The target was the twitching motility protein PilT from Clostridia.

Target sequence: MVKLISGKMGSGKTKRIIQLANEAMEKSAGHVVFIDDDKRHMYDLKHDLRFISMADYPVTSISEFLGFVCGVISNDYDIEHIFIDGLCKVMDCKVTQTPEFVSKLEEISKRYDISFIATISCDELPSELDGYLI

Starting sequence of the 93-residue helical minibinder: SLEEERIKAIAAYYKLMRLKRKLSRRGQSLLFGAIYEALENGEPVDPEELRERFREEGVDLSEEEAEELAEAINEMIEGLEAIRRYKAARRRR

Co-folded model of the target and the binder:
């Protein structure tokens, strides 16, 4: 499944997704991955969680980011949760592209039995995505 | 066996990452795009098609580089299919 946290910058989205990732680490039998655009929040996460900074991986499109995610999955059969802080920041996309992005994440989620939770900074979330909000 | 498939998938990943480090930053991003497109198409990556796609974006690959990258991508995709099957079988329990 895919779930979203939306809101304006400074609305507490990052704090909330970090809390959820740390809770997943306590409850999950499998592995948890946290993807962010840089390393600023790395030390707020539990020690054993796999943190990935996209500053280290040059992606410029949704397809490129998803290829990167598939690479992460290929290396670890035991991933159950992937958290993405800043869905439009990790590969520099516009909010209007997020319905396509979420649709493709949903396909990956179903294919590999992986839960995705992502944040989106926006004033107005595309209405196609209302059903994903938590 | 599942363990043998897992070992092959991890080896394919590290082979691909080693080859990736030899590419320019644009080449690395194109590589990630090629991985995803191959998964969506469900077809093995053809080295000549891969080379042409990179050239269209201003990245020149030798014939040997294109063959090595295509092989590594195809091996990774086989690993991803094994993961899909493993996860599907686990869900039925």
């Amino acid at each position: 499944m895919v779930k979203l946290i939306s809101g304006k910058m400074g609305s507490g989205k990052t704090k909330r997704i970090i809390q959820l990732a740390n809770e997943a680490m306590e409850k999950s039998a499998g592995h948890v991955v946290f993807i962010d655009d840089d390393k600023r929040h790395m030390y707020d996460l539990k020690h054993d969680l796999r943190f990935i900074s996209m500053a280290d991986y040059p992606v410029t499109s949704i397809s490129e980011f998803l290829g990167f995610v598939c690479g992460v999955i290929s290396n670890d059969y035991d991933i159950e949760h992937i958290f993405i802080d800043g869905l439009c920041k990790v590969m520099d996309c516009k909010v209007t592209q997020t319905p396509e992005f979420v649709s493709k994440l949903e396909e990956i989620s179903k294919r590999y039995d992986i839960s995705f939770i992502a944040t989106i900074s926006c004033d107005e979330l595309p209405s196609e995505l209302d059903g994903y909000l938590i | 066996s599942l363990e043998e498939e897992r070992i092959k998938a991890i080896a394919a990943y590290y082979k691909l990452m080693r080859l990736k480090r030899k590419l320019s930053r644009r080449g690395q991003s194109l590589l990630f795009g090629a991985i995803y497109e191959a998964l969506e198409n469900g077809e093995p990556v053809d080295p000549e098609e891969l080379r042409e796609r990179f050239r269209e974006e201003g990245v020149d690959l030798s014939e040997e580089e294109a063959e090595e990258l295509a092989e590594a991508i195809n091996e990774m995709i086989e690993g991803l299919e094994a993961i899909r099957r493993y996860k599907a079988a686990r869900r039925r329990r």

The site comprised a target helix running from S63 to N75, the loops at either end, and a second helical stretch from K104 to Y112 with the loop beyond it. All structures and binding effects described here were predicted by computation, and none was measured. Each trial made one substitution in the incumbent, the best design up to that point, and was compared with it.

## Trial 1: position 87

The first substitution was K to Y at position 87, in binder helix 4. The lysine had hydrogen-bonded to the target backbone at I79 and Y112 and rested against Y112 and D113. The modelled interface deteriorated sharply. Tyrosine kept that packing but bonded to the backbone of Y77 and I79, while binder L2 and I35 lost contacts and A9 and I83 gained them. The rigid ring may have shifted how the binder sat.

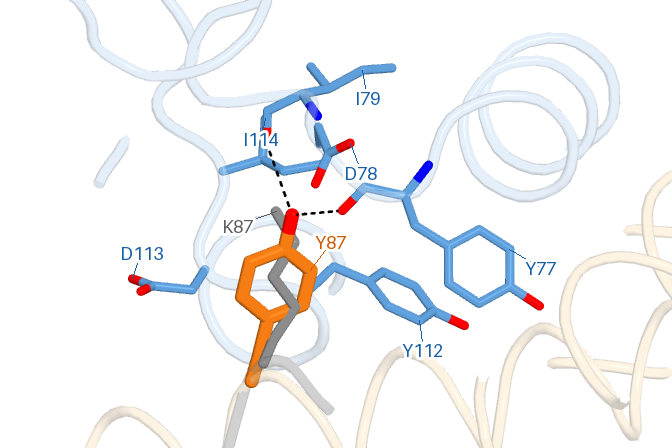
K to Y at position 87, with the old side chain gray, the new one orange, and target residues including Y77, I79, Y112 and D113 blue. Here and below, any dashes link polar atoms that lie close in one sampled model; some don't hold up in repeat predictions, and the text doesn't count them.

## Trial 2: position 2

In binder helix 1, L to Y at position 2 replaced a leucine lying against target Y77. Predicted binding was essentially unchanged, and the incumbent stayed. The tyrosine also met Y77, its larger ring apparently adding nothing useful.

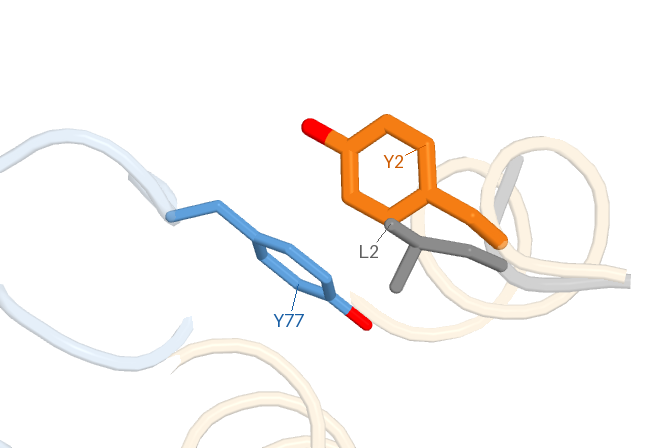
L to Y at position 2, beside target Y77.

## Trial 3: position 2

The same leucine against target Y77 was next changed from L to I at position 2. This variant was predicted to bind more tightly and became the incumbent. Isoleucine still touched only Y77, so the contacts did not explain the gain.

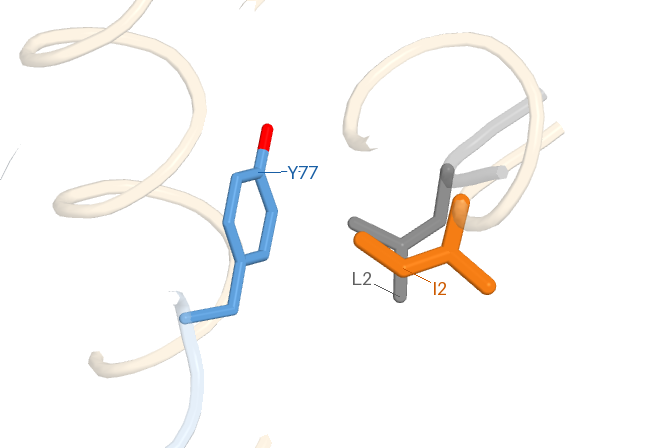
L to I at position 2, beside target Y77.

## Trial 4: position 6

R to K at position 6 altered a helix 1 arginine that leaned on target Y77 and, in the new incumbent, formed a salt bridge with D78. The modelled interface held steady, and arginine was retained. Lysine reached Y77 without the bridge, suggesting that this particular pairing was dispensable.

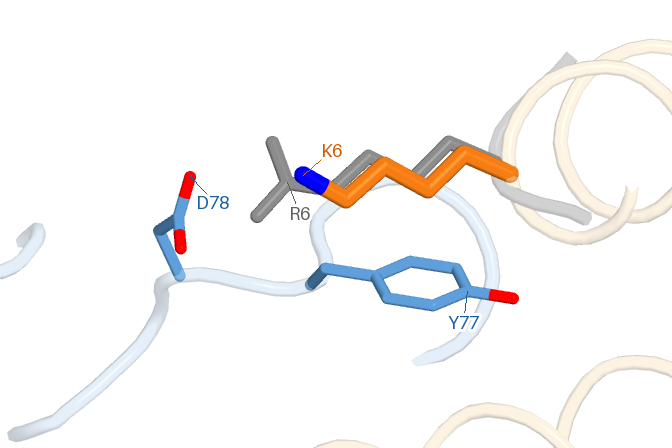
R to K at position 6, with target Y77 and D78.

## Trial 5: position 13

Further along helix 1, Y to L at position 13 removed a ring that covered target G71 and N75. The design was predicted to bind far more weakly. Leucine touched only N75, and contacts elsewhere rearranged. Glycine leaves a flat patch on a helix, which an aromatic ring probably covered better than a shorter, branched side chain.

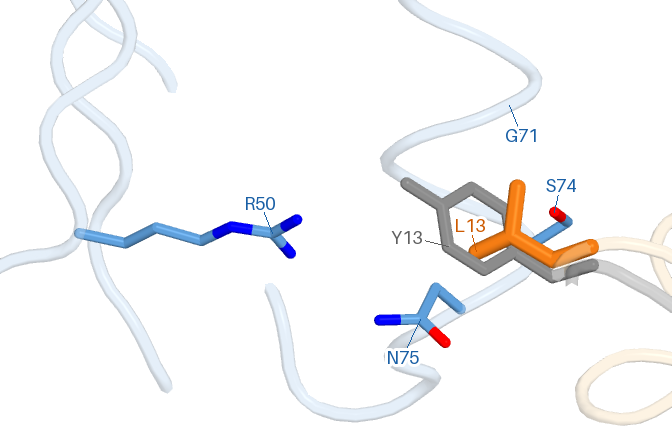
Y to L at position 13, with target G71, S74 and N75.

## Trial 6: position 84

R to E at position 84 reversed a charge in helix 4, where arginine lay against target Y112 and the likewise positive R111. Predicted binding stayed about level, so the substitution was not adopted. Glutamate kept both neighbours without the charge conflict, but binder E81 lost its salt bridge to target R111. The two effects may have cancelled.

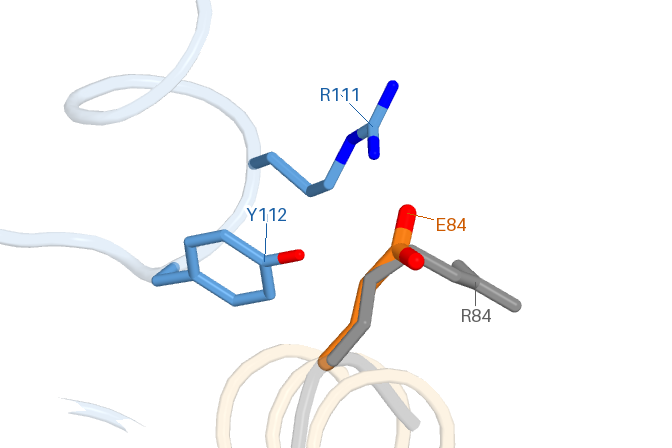
R to E at position 84, with target R111 and Y112.

## Trial 7: position 80

L to V at position 80 shortened a helix 4 side chain nestled among target C70, I73, S74 and Y112. A large deterioration of the modelled interface followed. Valine reached only S74 and Y112, and binder I83 also parted from target I73. The smaller residue probably left this largely hydrophobic pocket underfilled.

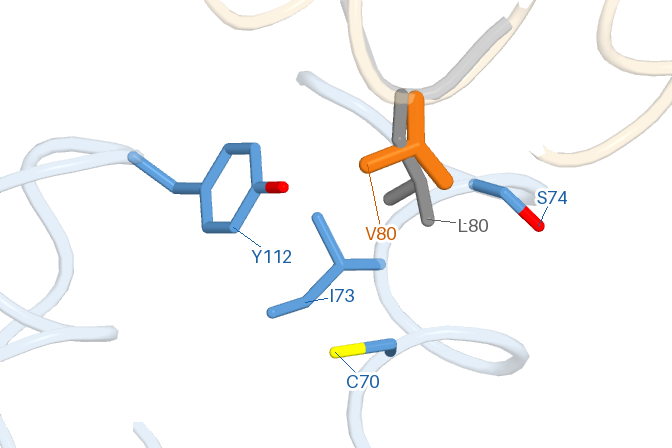
L to V at position 80, among target C70, I73, S74 and Y112.

## Trial 8: position 26

In binder helix 2, R to F at position 26 replaced the salt-bridge partner of target E64. The variant was predicted to bind more weakly. Phenylalanine found no lasting contact, and binder F32 came away from target G67. Losing the charge pair without compensating packing was the likely cost.

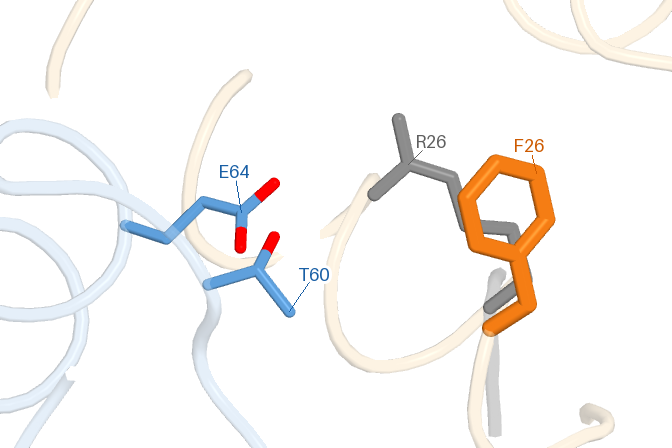
R to F at position 26, with target T60 and E64.

## Trial 9: position 32

F to K at position 32 exchanged a helix 2 ring seated on target V59, E64, G67 and F68. The modelled interface deteriorated severely. No reliable bound arrangement emerged, so the lysine's contacts were unknown. Placing a charge against nonpolar V59 and F68 was plausibly unfavorable, even with E64 nearby.

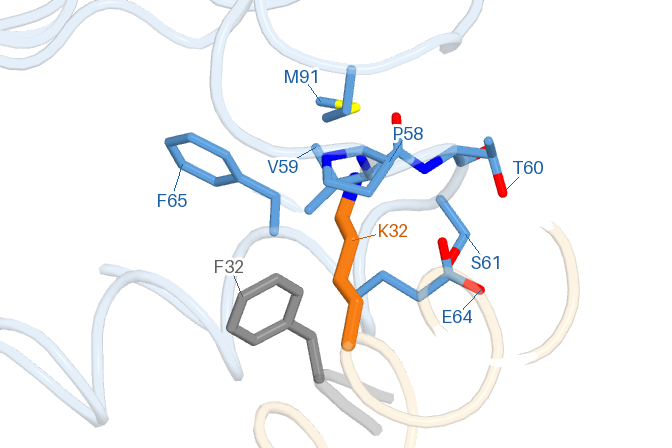
K in place of F at position 32, with the variant laid onto the incumbent's pose near target V59, E64 and F65.

## Trial 10: position 13

Y to M at position 13 put a flexible side chain in place of the ring over target G71 and N75. Binding was predicted to be much weaker. Methionine met target S74 and N75, and binder Q28 lost target P58. Like leucine, methionine left G71 uncovered, supporting the inference that this patch suited a broad ring.

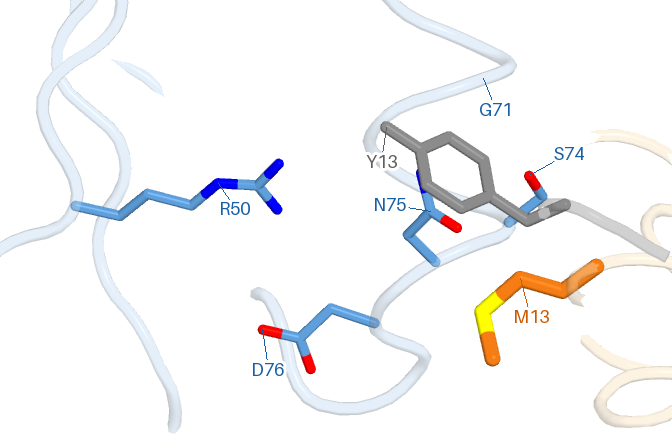
Y to M at position 13, with target G71, S74 and N75.

## Trial 11: position 36

Y to D at position 36 replaced a helix 2 tyrosine spanning target S63, L66 and K104. The design was predicted to bind far more weakly and could not be placed on the target with confidence. A short, charged aspartate probably could not supply the ring's nonpolar surface against L66.

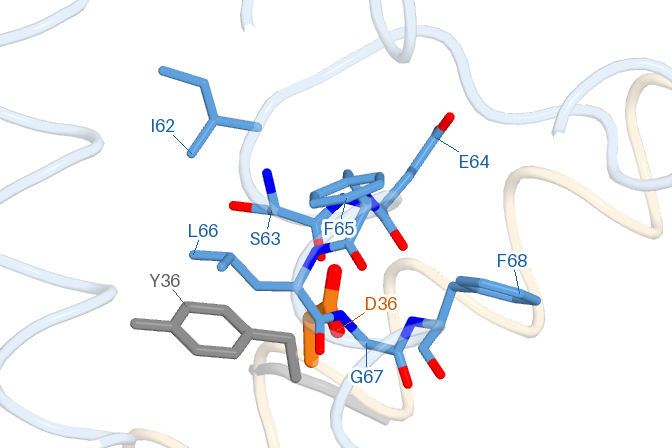
Y to D at position 36, with the variant laid onto the incumbent's pose near target S63, E64 and L66.

## Trial 12: position 76

M to I at position 76 changed a helix 4 residue that rested on target G71. The modelled interface improved, and the substitution was carried forward alongside I2. Isoleucine lay against target S74 instead, while binder Y36 lost its contact with target K104. The less flexible side chain may have been easier to order on binding, though the contacts alone did not explain the improvement.

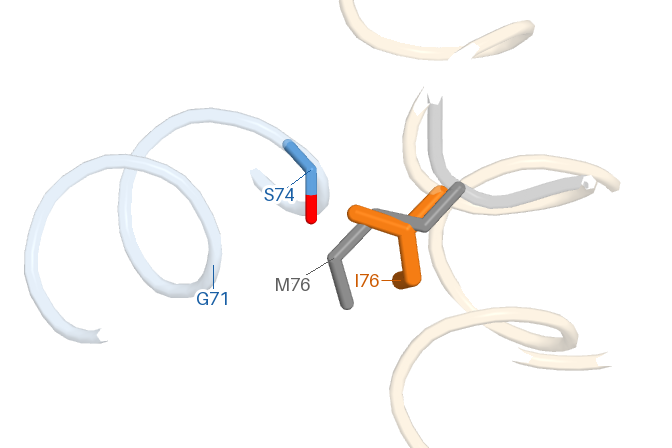
M to I at position 76, with target G71 and S74.

## Trial 13: position 80

L to F at position 80 enlarged the residue enclosed by target C70, I73, S74 and Y112. Predicted binding fell steeply, and the model gave no dependable placement for the binder. The ring was probably too bulky. Together with the valine result, this suggested a pocket closely matched to leucine.

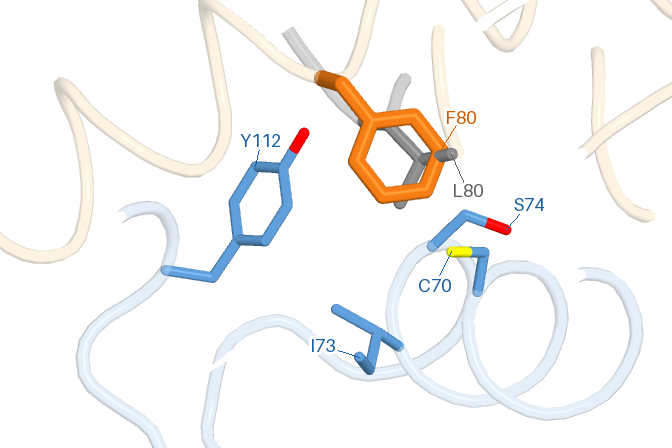
L to F at position 80, with target C70, I73, S74 and Y112.

## Trial 14: position 32

F to Y at position 32 added a hydroxyl to the ring that now touched target Y57, V59, E64 and F68. The modelled interface was about as good as before, and phenylalanine stayed. Tyrosine traded Y57 for G67 and kept the other contacts. Set against the lysine result, this pointed to the ring as the important feature.

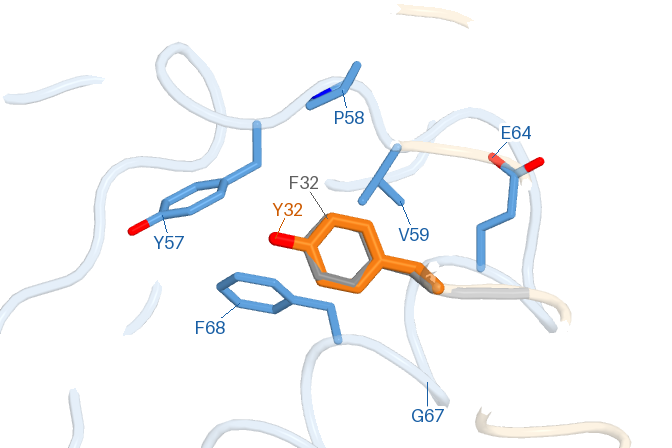
F to Y at position 32, with target Y57, V59, E64, G67 and F68.

## Trial 15: position 28

Q to F at position 28 replaced a helix 2 glutamine lying against target P58. The variant was predicted to bind much more weakly. Phenylalanine only grazed target Y57, and binder I2, R6 and F32 lost their contacts with target Y77, D78 and Y57, respectively. Such widespread changes suggested that the ring had displaced the binder.

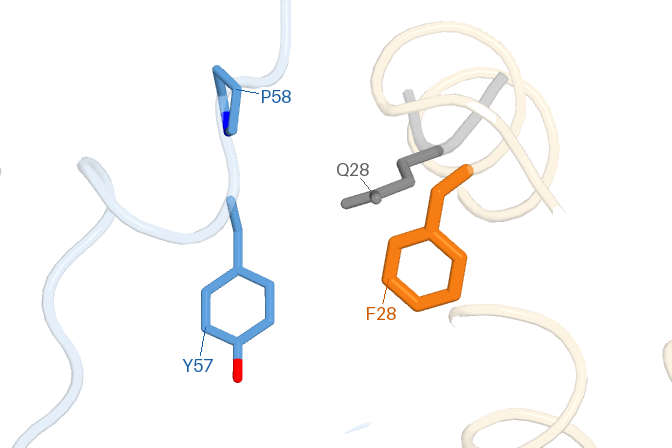
Q to F at position 28, with target Y57 and P58.

## Trial 16: position 6

R to E at position 6 reversed the charge of the residue that touched target Y77 and paired with D78. The modelled interface deteriorated. Glutamate kept Y77 but sat near the negative target D76, while binder R90 took over the bridge to D78. Since lysine had lost that bridge harmlessly, repulsion from this acidic loop was the likelier cause.

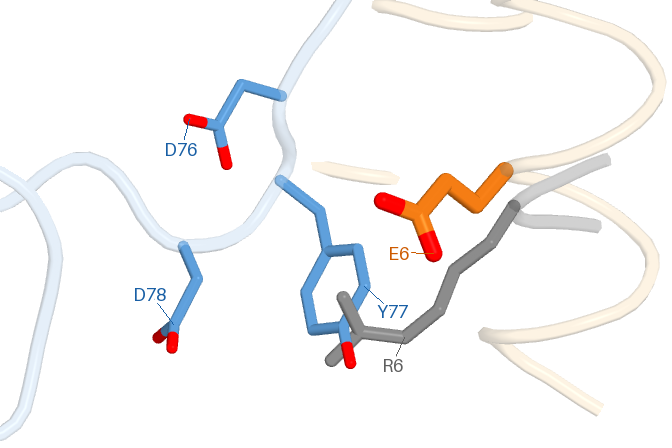
R to E at position 6, with target D76, Y77 and D78.

## Trial 17: position 33

G to T at position 33 added a side chain where helix 2 just brushed target S63 and E64. Predicted binding weakened greatly. Threonine made only glancing contact with target S61, S63 and E64. Binder S29 gained a hydrogen bond to target E64, but binder R6 and R26 lost their salt bridges and Q28 left target P58. Glycine may have allowed a closer approach of the helices.

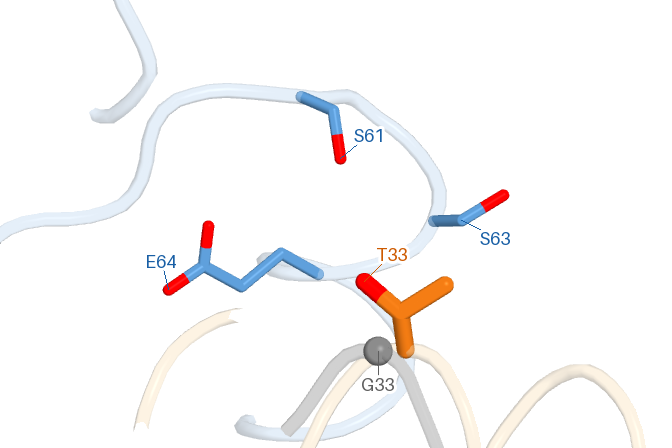
G to T at position 33, with target S61, S63 and E64.

## Trial 18: position 25

R to K at position 25 exchanged a helix 2 arginine resting on target P58. There was no appreciable change in predicted binding, and the incumbent was kept. Lysine made the same contact, so either long side chain appeared adequate beside the proline.

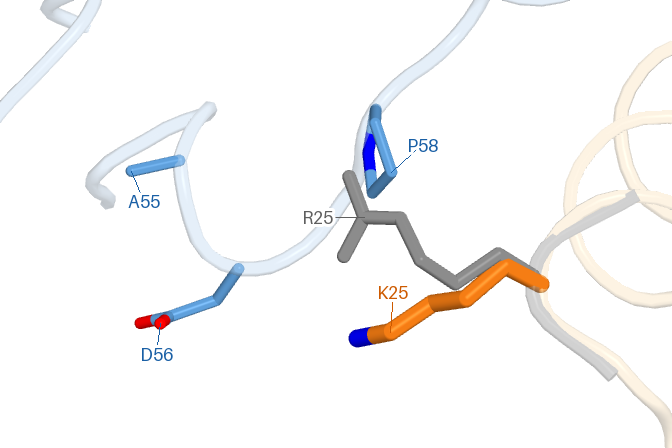
R to K at position 25, with target A55, D56 and P58.

## Trial 19: position 28

Q to W at position 28 placed a double ring where glutamine had met target P58. The modelled interface deteriorated markedly. Tryptophan held no consistent contact, and binder I2, R6 and F32 lost the same partners as with phenylalanine. Large aromatic residues here seemed to disturb the seating of the whole binder.

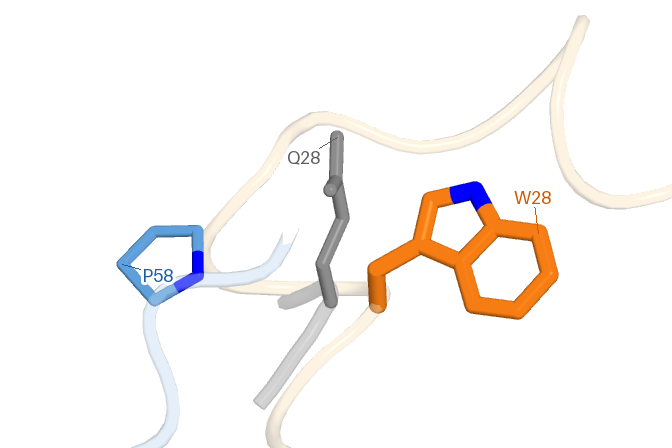
Q to W at position 28, beside target P58.

## The final design

The best design came from trial 12 and combined L to I at position 2 with M to I at position 76. It was predicted to bind far more tightly than the starting design, and its interface was modelled with confidence.

Final sequence: SIEEERIKAIAAYYKLMRLKRKLSRRGQSLLFGAIYEALENGEPVDPEELRERFREEGVDLSEEEAEELAEAINEIIEGLEAIRRYKAARRRR

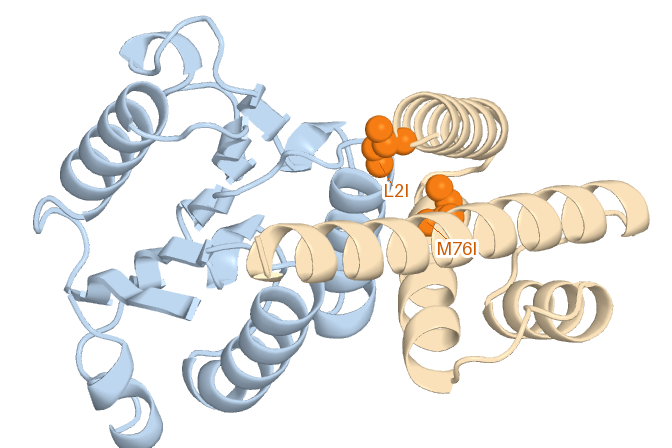
The final complex, with the target pale blue, the binder pale orange and the substituted side chains, I2 and I76, as orange spheres.

## What the target wanted from a binder

The predictions favored closely fitted nonpolar side chains along the target helix from S63 to N75. Binder positions 13, 32, 36 and 80 appeared to carry the interface: tyrosine at 13 over target G71, phenylalanine or tyrosine at 32 against V59 and F68, tyrosine at 36 beside L66, and leucine at 80 in the pocket formed by C70, I73, S74 and Y112. Both gains came from conservative hydrophobic substitutions, to isoleucine at positions 2 and 76.

Around this core, the predictions favored arginine at binder position 26 opposite target E64, arginine or lysine at 6 near the acidic loop, and lysine over tyrosine at 87 for bonding to the target backbone. Position 25 accepted either basic residue, and position 84 either charge. The changes to avoid were loss of the core rings, a smaller or larger residue at 80, bulky aromatics in place of Q28, threonine in place of G33, and a negative charge at position 6.